# Notebook: fitting a nanobody to a leucine-and-tyrosine patch on a Y4mF family regulator

The target was a Y4mF family transcriptional regulator from Actinomycetaceae, and the binder was a nanobody. The site posed a mixed chemical problem. Leucines and a tyrosine offered a greasy surface, but polar side chains and backbone groups lay among them, and these lose their water when a binder covers them. A good binder had to fill the greasy part snugly and still give the polar groups partners.

Every structure and every binding outcome below was computed from modeled complexes of target and binder; nothing was measured.

Target sequence: MNALNGNMPPNNLASDRANDSTSGQFPLPTAQIGGVIKTARKEYGLTQQQLAELAGVSDRTVRTLEQGGLGPTLRSLLAVTGTLGLKVEVANR

Starting binder sequence: DVQLQESGGGLVQAGGSLRLSCAASGSIRNVNVIGWWRQAPGKEREFVARIDTVGSKILADSVKGRFTISIDSAENTLALQMNRLKPEDTAVYYCFAIDFKFYWGQGTQVTVSS

Co-folded model of the target and the binder:
């Protein structure tokens, strides 16, 4: 149980936006990245705090990344994904 | 699979030093993260230190300035140099590695007497 009363603020990206109002809209890349991070962390059997310690970031940073939040730095994203053995790539459309 | 074997534990007086080693059966250079956790009796496992693939090191605040982590790539071993040991450092120390799986060894006992 990571939050008894909603300590983590809502992700501004998803709170009031139309992302849940239209079918066929692609999820934002940060939401997809967050889901992949969470899945990998769980496959390793790591808590968010353990992953944060391994990556050298705060547990709030890990929590925000997993929720697809825009607040974490690129450095933090790369530290977390690198710890999990995930690649971050940019591809042409 | 990576197999990990710890050595170097023992009994030491407070203020003393110990050097732990972890031998890996697979290439240590192929893991994403390698490091040390410890667990005292009746307590949760505690992060101690780790090295990532670019050589970046992180140590827990409780051991900074006293412990040093290093890799000997030629011998394919991870080391933890522990100086100025305190009774609260008493624990079983586990070597761990993260690749596409989480590997850990059997542990080595470190006991620091006052």
């Amino acid at each position: 149980m990571n939050a008894l009363n909603g300590n983590m603020p809502p992700n501004n990206l998803a709170s009031d936006r139309a992302n849940d109002s239209t079918s066929g809209q692609f999820p934002l890349p940060t939401a997809q990245i967050g889901g992949v991070i969470k899945t990998a962390r769980k496959e390793y059997g790591l808590t968010q705090q353990q992953l944060a310690e391994l990556a050298g970031v705060s547990d709030r940073t890990v929590r925000t990344l997993e929720q697809g939040g825009l607040g974490p730095t690129l450095r933090s994203l790369l530290a977390v994904t690198g710890t999990l053995g995930l690649k971050v790539e940019v591809a042409n459309r | 699979d990576v197999q990990l074997q710890e050595s170097g534990g023992g009994l030491v007086q407070a203020g003393g030093s110990l050097r732990l080693s972890c031998a890996a059966s697979g290439s240590i250079r192929n893991v994403n993260v390698i490091g040390w956790w410890r667990q005292a009796p009746g307590k949760e496992r505690e992060f101690v230190a780790r090295i990532d693939t670019v050589g970046s090191k992180i140590l827990a605040d409780s051991v900074k300035g006293r412990f040093t982590i290093s890799i000997d790539s030629a011998e394919n071993t991870l080391a933890l140099q522990m100086n100025r040991l305190k009774p609260e450092d008493t624990a079983v120390y586990y070597c761990f590695a993260i690749d596409f799986k989480f590997y850990w060894g059997q542990g080595t006992q470190v006991t620091v007497s006052s």

Residues are numbered sequentially along each chain, not by an antibody scheme.

In the starting model, the binder's framework residues W37 and F47 covered the target's Q50 and E53/L54. V33 in CDR1 rested on T83. R50 in CDR2 lay against L54 and its side chain hydrogen-bonded to that residue's backbone. In CDR3, F96 met L54, I98 met Y44, F102 met L46, and the backbone of D99 hydrogen-bonded to Y44. Each mutant below was compared with the incumbent, the best design so far.

## I28V + I98M + D99Q

These replacements fell in CDR1 (I28) and CDR3 (I98 and D99). I28 had no steady contact with the target, I98 packed against Y44, and D99 held Y44 through its backbone.

Summary for I28V + I98M + D99Q: a predicted improvement. M98 now reached Y44, L54 and T83, while Q99 only grazed Y44. Binder residues N32, through its side chain, and F100, through its backbone, formed new hydrogen bonds to Y44. Methionine's longer, flexible chain probably suited the greasy patch, though the three changes were not separated. All three were carried forward.

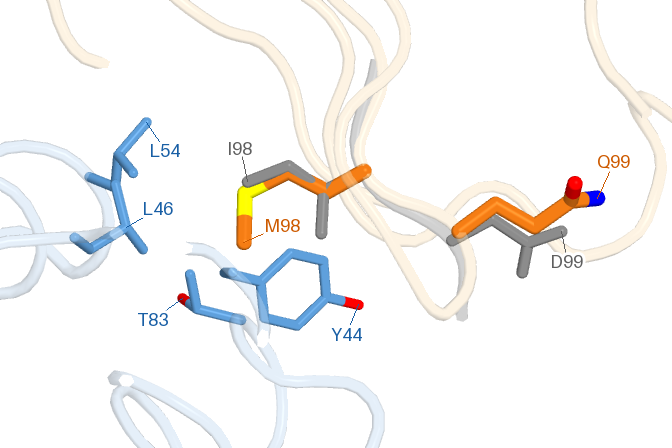
Close-up of I98M + D99Q, with the old side chains in gray, the new ones in orange and the target's Y44, L46, L54 and T83 in blue. The close-ups each come from a single predicted structure, whose polar contacts are dashed; only those that persist from model to model count as bonds in the text.

## R50L

This replacement exchanged the CDR2 arginine, whose side chain hydrogen-bonded to the backbone of the target's L54, for a leucine.

Taken on its own, R50L appeared to disfavor binding strongly, by prediction. The model gave no trustworthy placement for L50, so no new contacts could be read. Leucine is greasy enough for the neighborhood but cannot form a side-chain hydrogen bond, which is the likely cost. R50 stayed.

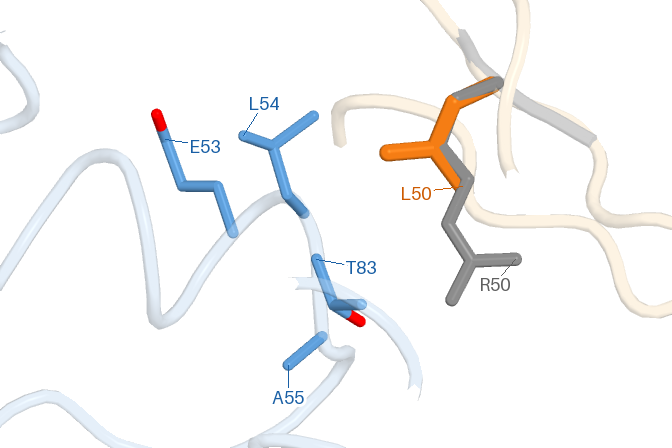
Close-up of R50L laid onto the earlier design's pose, with the target's E53, L54, A55 and T83.

## R50L + M98L + F102Y

Here the same CDR2 replacement came with two in CDR3. In the incumbent, M98 covered Y44, L54 and T83, and F102 packed against Y44 and L46.

Let's talk about R50L + M98L + F102Y. It was predicted to hurt binding badly. None of the new side chains could be placed reliably. R50L had already been predicted to do this much harm alone, so losing the arginine's hydrogen bond probably accounts for much of it; M98L and F102Y could not be judged. The incumbent stood.

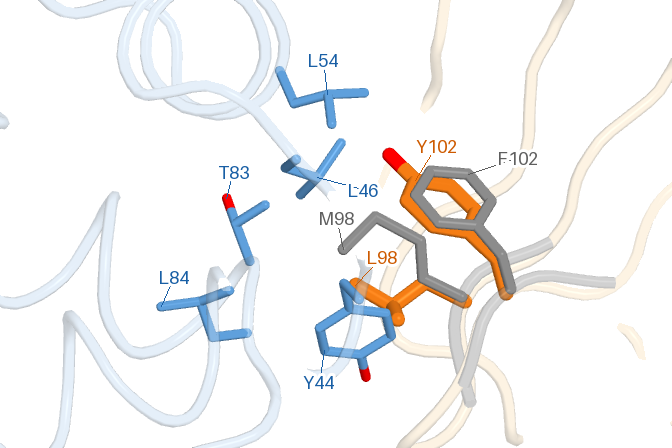
Close-up of M98L + F102Y laid onto the earlier design's pose, with the target's Y44, L46, L54, T83 and L84.

## R50F + F100S + K101L

R50 made its usual bond to the backbone of L54, F100 hydrogen-bonded to Y44 through its own backbone, and K101 only brushed Y44.

The entry for R50F + F100S + K101L listed its predicted effect on binding as strongly unfavorable. Again the model was unsure where the binder sat. Phenylalanine, like leucine, has no side-chain hydrogen-bonding group, so R50F is a reasonable suspect, but the shares of the other two were unresolved. Nothing was carried forward.

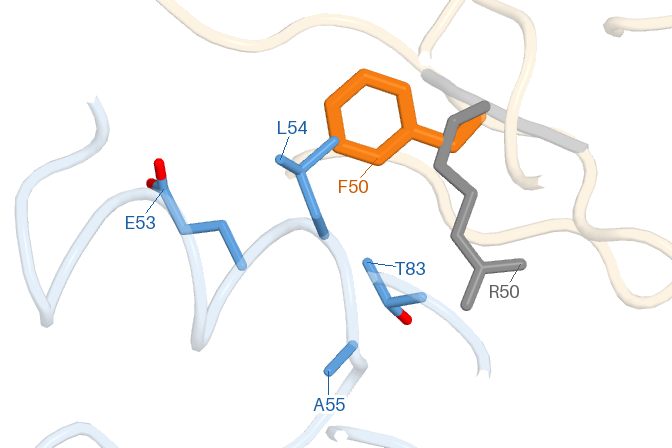
Close-up of R50F laid onto the earlier design's pose, with the target's E53, L54, A55 and T83.

## R50L + M98V + K101Y

This mutant removed the arginine that bonded to L54's backbone, shortened the methionine lying over Y44, L54 and T83, and put an aromatic ring where K101 had grazed Y44.

Against the target, the R50L + M98V + K101Y mutant was predicted to perform far worse than the incumbent. No dependable contacts emerged. The loss of R50's polar side chain was probably enough to explain the result, leaving M98V and K101Y untested in effect. The incumbent was kept.

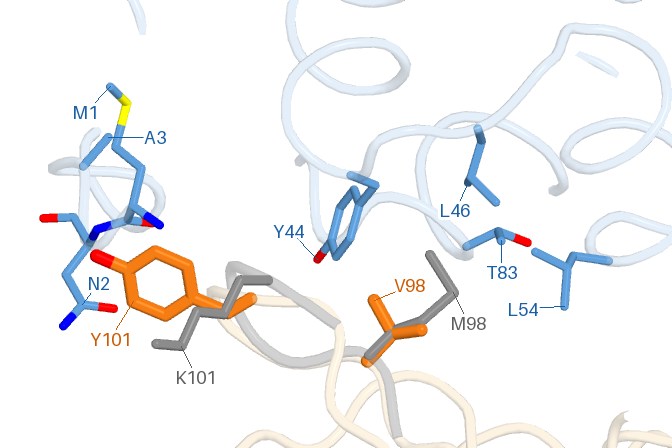
Close-up of M98V + K101Y laid onto the earlier design's pose, with the target's M1, N2, A3, Y44, L46, L54 and T83.

## M98V

Here the CDR3 methionine, packed against the target's Y44, L54 and T83, was replaced alone.

Summary for M98V: a predicted setback, plain but not drastic. V98 kept its contact with Y44 but lost L54 and T83, and the backbone hydrogen bond from F100 to Y44 disappeared too. Valine is shorter than methionine and probably could not cover the same greasy area. M98 stayed.

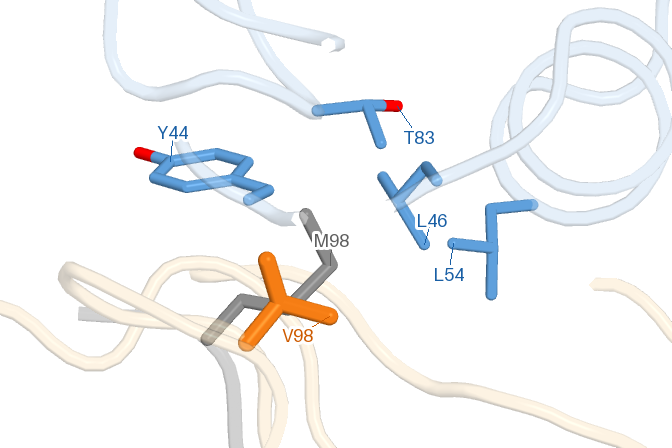
Close-up of M98V, with the target's Y44, L46, L54 and T83.

## M98A + F100A + F102L

All three replacements trimmed CDR3. M98 covered Y44, L54 and T83, F100 held Y44 through its backbone, and F102 packed against Y44 and L46.

Taken together, M98A + F100A + F102L appeared to disfavor binding strongly, by prediction. The new side chains had no reliable positions. Alanine is smaller still than valine, so lost greasy cover at 98 may have contributed, but the set did not show how much came from each change. The incumbent stood.

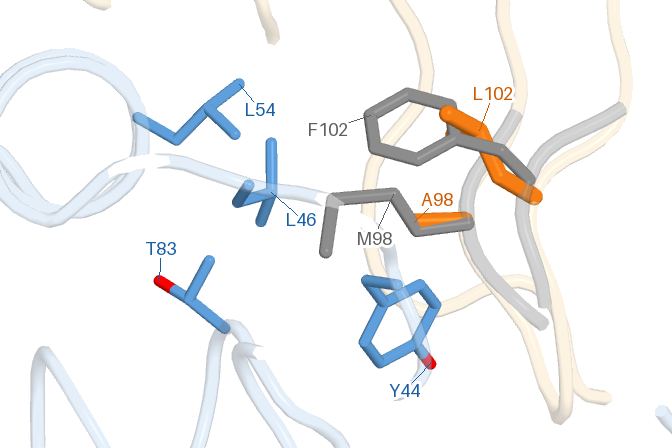
Close-up of M98A + F102L laid onto the earlier design's pose, with the target's Y44, L46, L54 and T83.

## R50I

This single replacement put isoleucine where R50's side chain had bonded to the backbone of the target's L54.

Let's talk about R50I. It was predicted to hurt binding badly. I50 could not be placed with confidence. As with leucine, a purely greasy side chain probably left the polar backbone at L54 without its partner. R50 stayed.

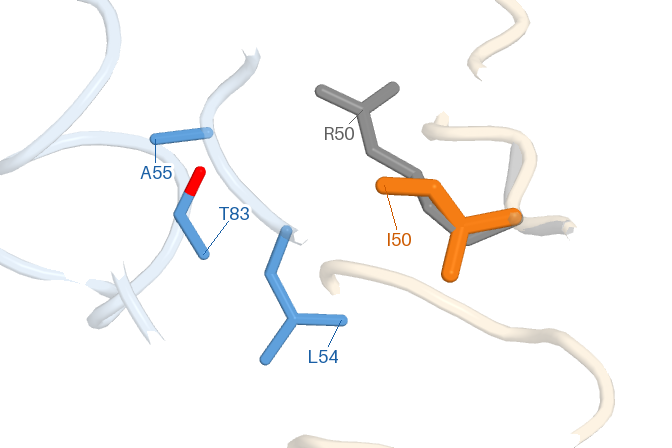
Close-up of R50I laid onto the earlier design's pose, with the target's L54, A55 and T83.

## K101V

K101, in CDR3, made only slight contact with the target's Y44. This mutant exchanged its long, charged side chain for a small greasy one.

The entry for K101V listed its predicted effect on binding as null. V101 grazed Y44 much as the lysine had. The position probably sat too far toward the edge for this change of charge and size to matter. With no gain predicted, K101 was retained.

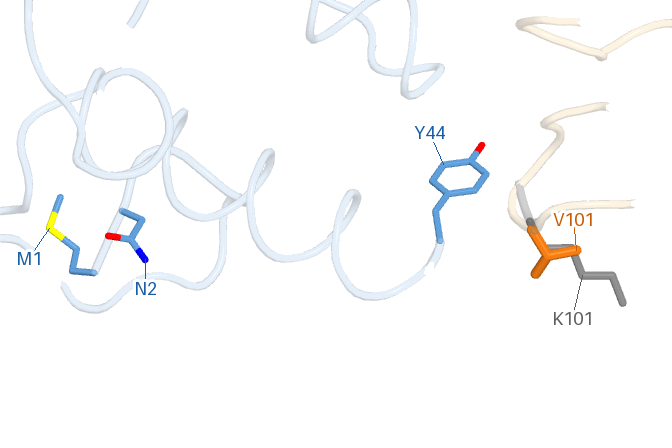
Close-up of K101V, with the target's M1, N2 and Y44.

## N32Y + F100T + K101P

N32 in CDR1 hydrogen-bonded to Y44 through its side chain and lay against G85. F100 added its backbone bond to Y44, and K101 touched the same tyrosine lightly.

Against the target, the N32Y + F100T + K101P mutant was predicted to perform far worse than the incumbent. No trustworthy contacts remained to compare. Tyrosine is much bulkier than asparagine and may have crowded the contact at G85, but proline's stiffness in CDR3 could equally have been to blame. The incumbent was kept.

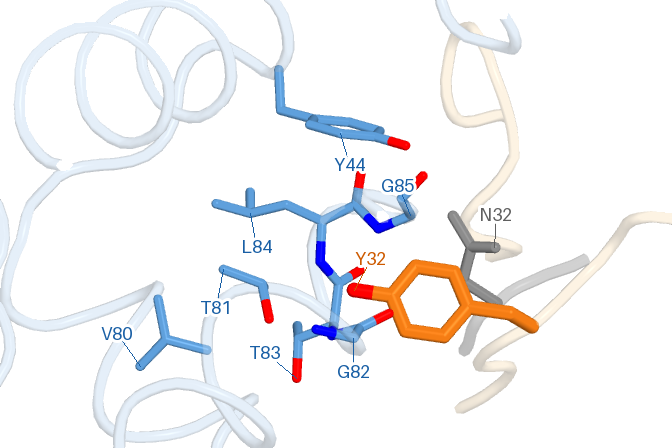
Close-up of N32Y laid onto the earlier design's pose, with the target's Y44, V80, T81, G82, T83, L84 and G85.

## F102L

F102, near the end of CDR3, packed against the target's Y44 and L46. Here it alone became leucine.

Summary for F102L: a predicted improvement. L102 touched Y44 and L46 only lightly, while M98 gave up L54 and picked up L84. Lighter contact at 102 does not itself explain a gain; perhaps the smaller side chain eased the fit of its neighbors. L102 was carried forward. This also suggests that F102L was not what sank the earlier mutant with M98A and F100A.

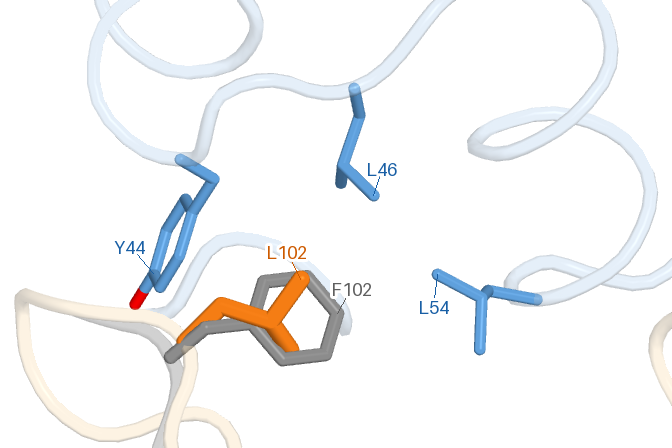
Close-up of F102L, with the target's Y44, L46 and L54.

## V33I + I58F + K101Y

V33 in CDR1 rested on the target's T83, I58 in CDR2 on A55, and K101 brushed Y44.

Taken together, V33I + I58F + K101Y appeared to disfavor binding strongly, by prediction. The model had no settled pose to offer. Each replacement enlarged or broadened a side chain, so crowding is possible, especially where I58 met small A55, but no change was isolated. The incumbent stood.

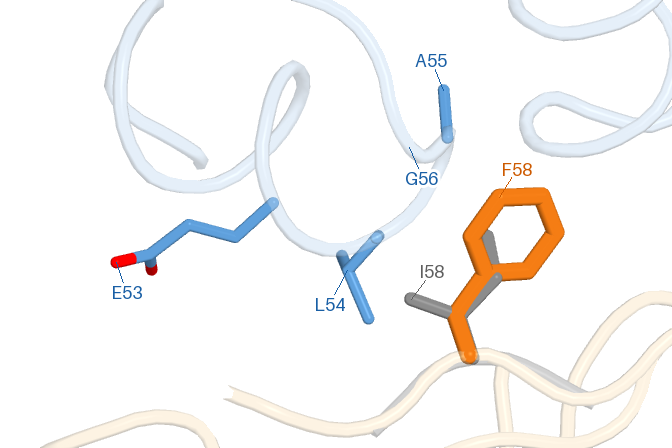
Close-up of I58F laid onto the earlier design's pose, with the target's E53, L54, A55 and G56.

## V33H + R50Y + L102N

V33 packed against T83, R50 both bonded to and packed against L54, and L102 lightly touched Y44 and L46.

Let's talk about V33H + R50Y + L102N. It was predicted to hurt binding badly. None of the new residues could be positioned reliably. Tyrosine can hydrogen-bond but lacks arginine's charge and reach, so it was probably a poor stand-in, while the two other replacements brought polar groups to greasy contacts. Their shares could not be divided. Nothing was carried forward.

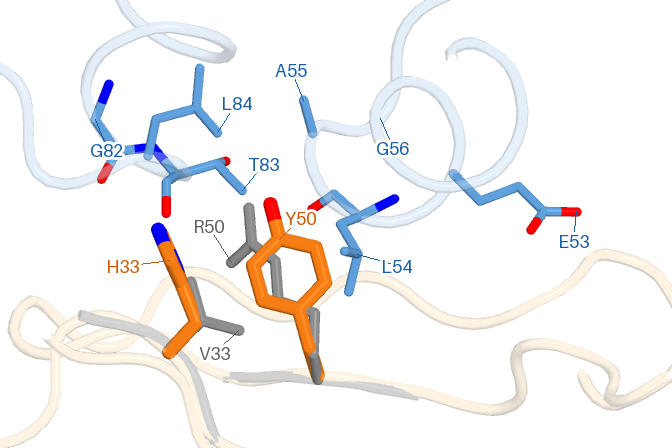
Close-up of V33H + R50Y laid onto the earlier design's pose, with the target's E53, L54, A55, G56, G82, T83 and L84.

## T53R + Q99R + F100G

T53 in CDR2 had no steady contact with the target, Q99 only grazed Y44, and F100 bonded to Y44 through its backbone.

The entry for T53R + Q99R + F100G listed its predicted effect on binding as favorable. R53 still made no steady contact, R99 still grazed Y44, and G100 kept the backbone bond; M98 lost L84. These contacts do not explain the gain. They do suggest that the phenyl ring at 100 was dispensable, since the bond there survived without it. All three replacements were carried forward.

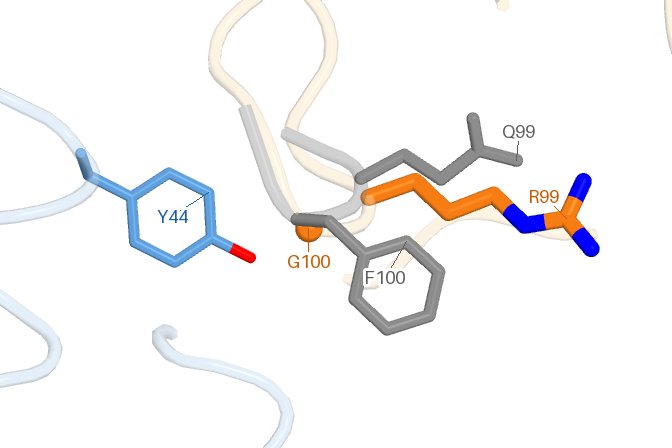
Close-up of Q99R + F100G, with the target's Y44.

## I58P + F96W + L102F

I58 rested on A55, F96 packed against L54, and L102 lightly touched Y44 and L46. This mutant restored phenylalanine at 102 and changed the other two.

Against the target, the I58P + F96W + L102F mutant was predicted to perform far worse than the incumbent. Contacts could not be read with any confidence. Tryptophan is larger than phenylalanine and may not have fitted against L54, while proline may have disturbed CDR2; this mutant alone cannot choose between them. The incumbent was kept.

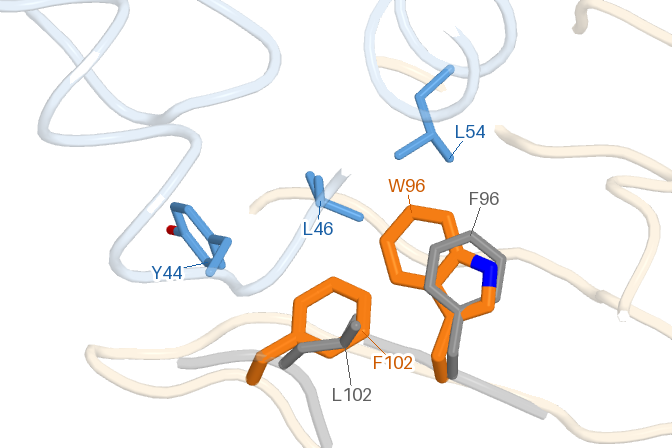
Close-up of F96W + L102F laid onto the earlier design's pose, with the target's Y44, L46 and L54.

## I58P + R99S + G100N

I58P returned, again removing the isoleucine that met A55. R99 grazed Y44, and G100 held it through the backbone.

Summary for I58P + R99S + G100N: a large predicted setback. The binder's placement was again uncertain. Proline lacks isoleucine's branched greasy side chain and stiffens the backbone, so I58P is a fair suspect in both mutants that carried it, though neither tested it alone. The incumbent stood.

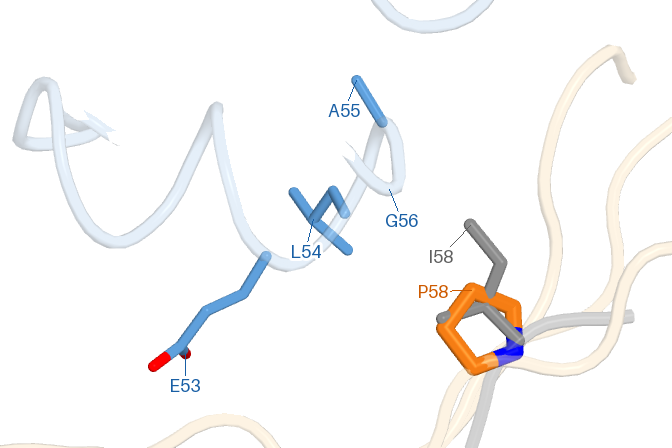
Close-up of I58P, with the target's E53, L54, A55 and G56.

## R50M + R99V + G100L

R50 bonded to L54's backbone and packed against L54, R99 grazed Y44, and G100 made its backbone bond to Y44.

Taken together, R50M + R99V + G100L appeared to disfavor binding strongly, by prediction. M50 had no reliable position. Methionine approaches arginine's length but not its charge or hydrogen-bonding ability, so chain length alone probably did not suffice at 50. The CDR3 changes may have added to the harm. The incumbent was unchanged.

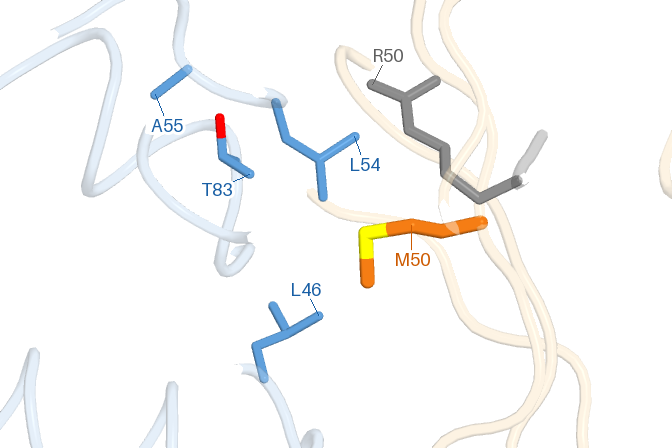
Close-up of R50M, with the target's L46, L54, A55 and T83.

## The overall best design

The best design was the T53R + Q99R + F100G mutant, built on the earlier gains. Relative to the start it carried I28V, T53R, I98M, D99R, F100G and F102L, and it was predicted to bind far better.

Final binder sequence: DVQLQESGGGLVQAGGSLRLSCAASGSVRNVNVIGWWRQAPGKEREFVARIDRVGSKILADSVKGRFTISIDSAENTLALQMNRLKPEDTAVYYCFAMRGKLYWGQGTQVTVSS

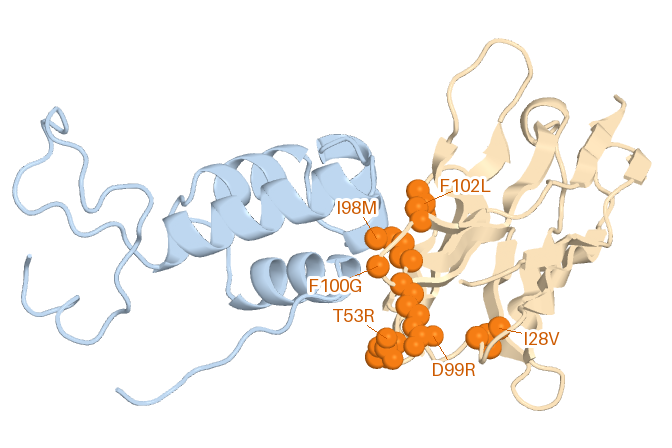
The whole final complex, with the target in pale blue, the binder in pale orange and the side chains that differ from the start as orange spheres.

## What this target wants from a binder

The predictions favor keeping arginine at binder position 50. Its side chain served the backbone of the target's L54 while also lying against that leucine. Leucine and isoleucine each failed badly there alone, and phenylalanine, tyrosine and methionine appeared only in failed combinations. A greasy replacement is the clearest thing to avoid.

At 98, they favor a long, flexible, greasy side chain. Methionine covered Y44, L46 and T83 in the final model, and shortening it to valine was predicted to cost binding. Leucine and alanine there remain unresolved.

Y44 also wants polar partners: the side chain of N32 and the backbone at 100. Glycine at 100 kept that bond. Arginine at 99 belonged to the best design, but its own value was never isolated, nor was that of R53.

At 102, leucine was favored over phenylalanine when tested alone. Position 101 tolerated valine without gain, so it offers little leverage, although tyrosine, leucine and proline there were never tested separately.

Around this core, V33 rested on T83, I58 on A55 and F96 on L54, while framework residues W37 and F47 covered L46, Q50, E53 and L54. The predictions favor leaving these greasy contacts in place. Every mutant that altered V33, I58 or F96 was predicted to fare far worse, but always alongside other changes, so caution is warranted rather than certainty. W37 and F47 were never varied.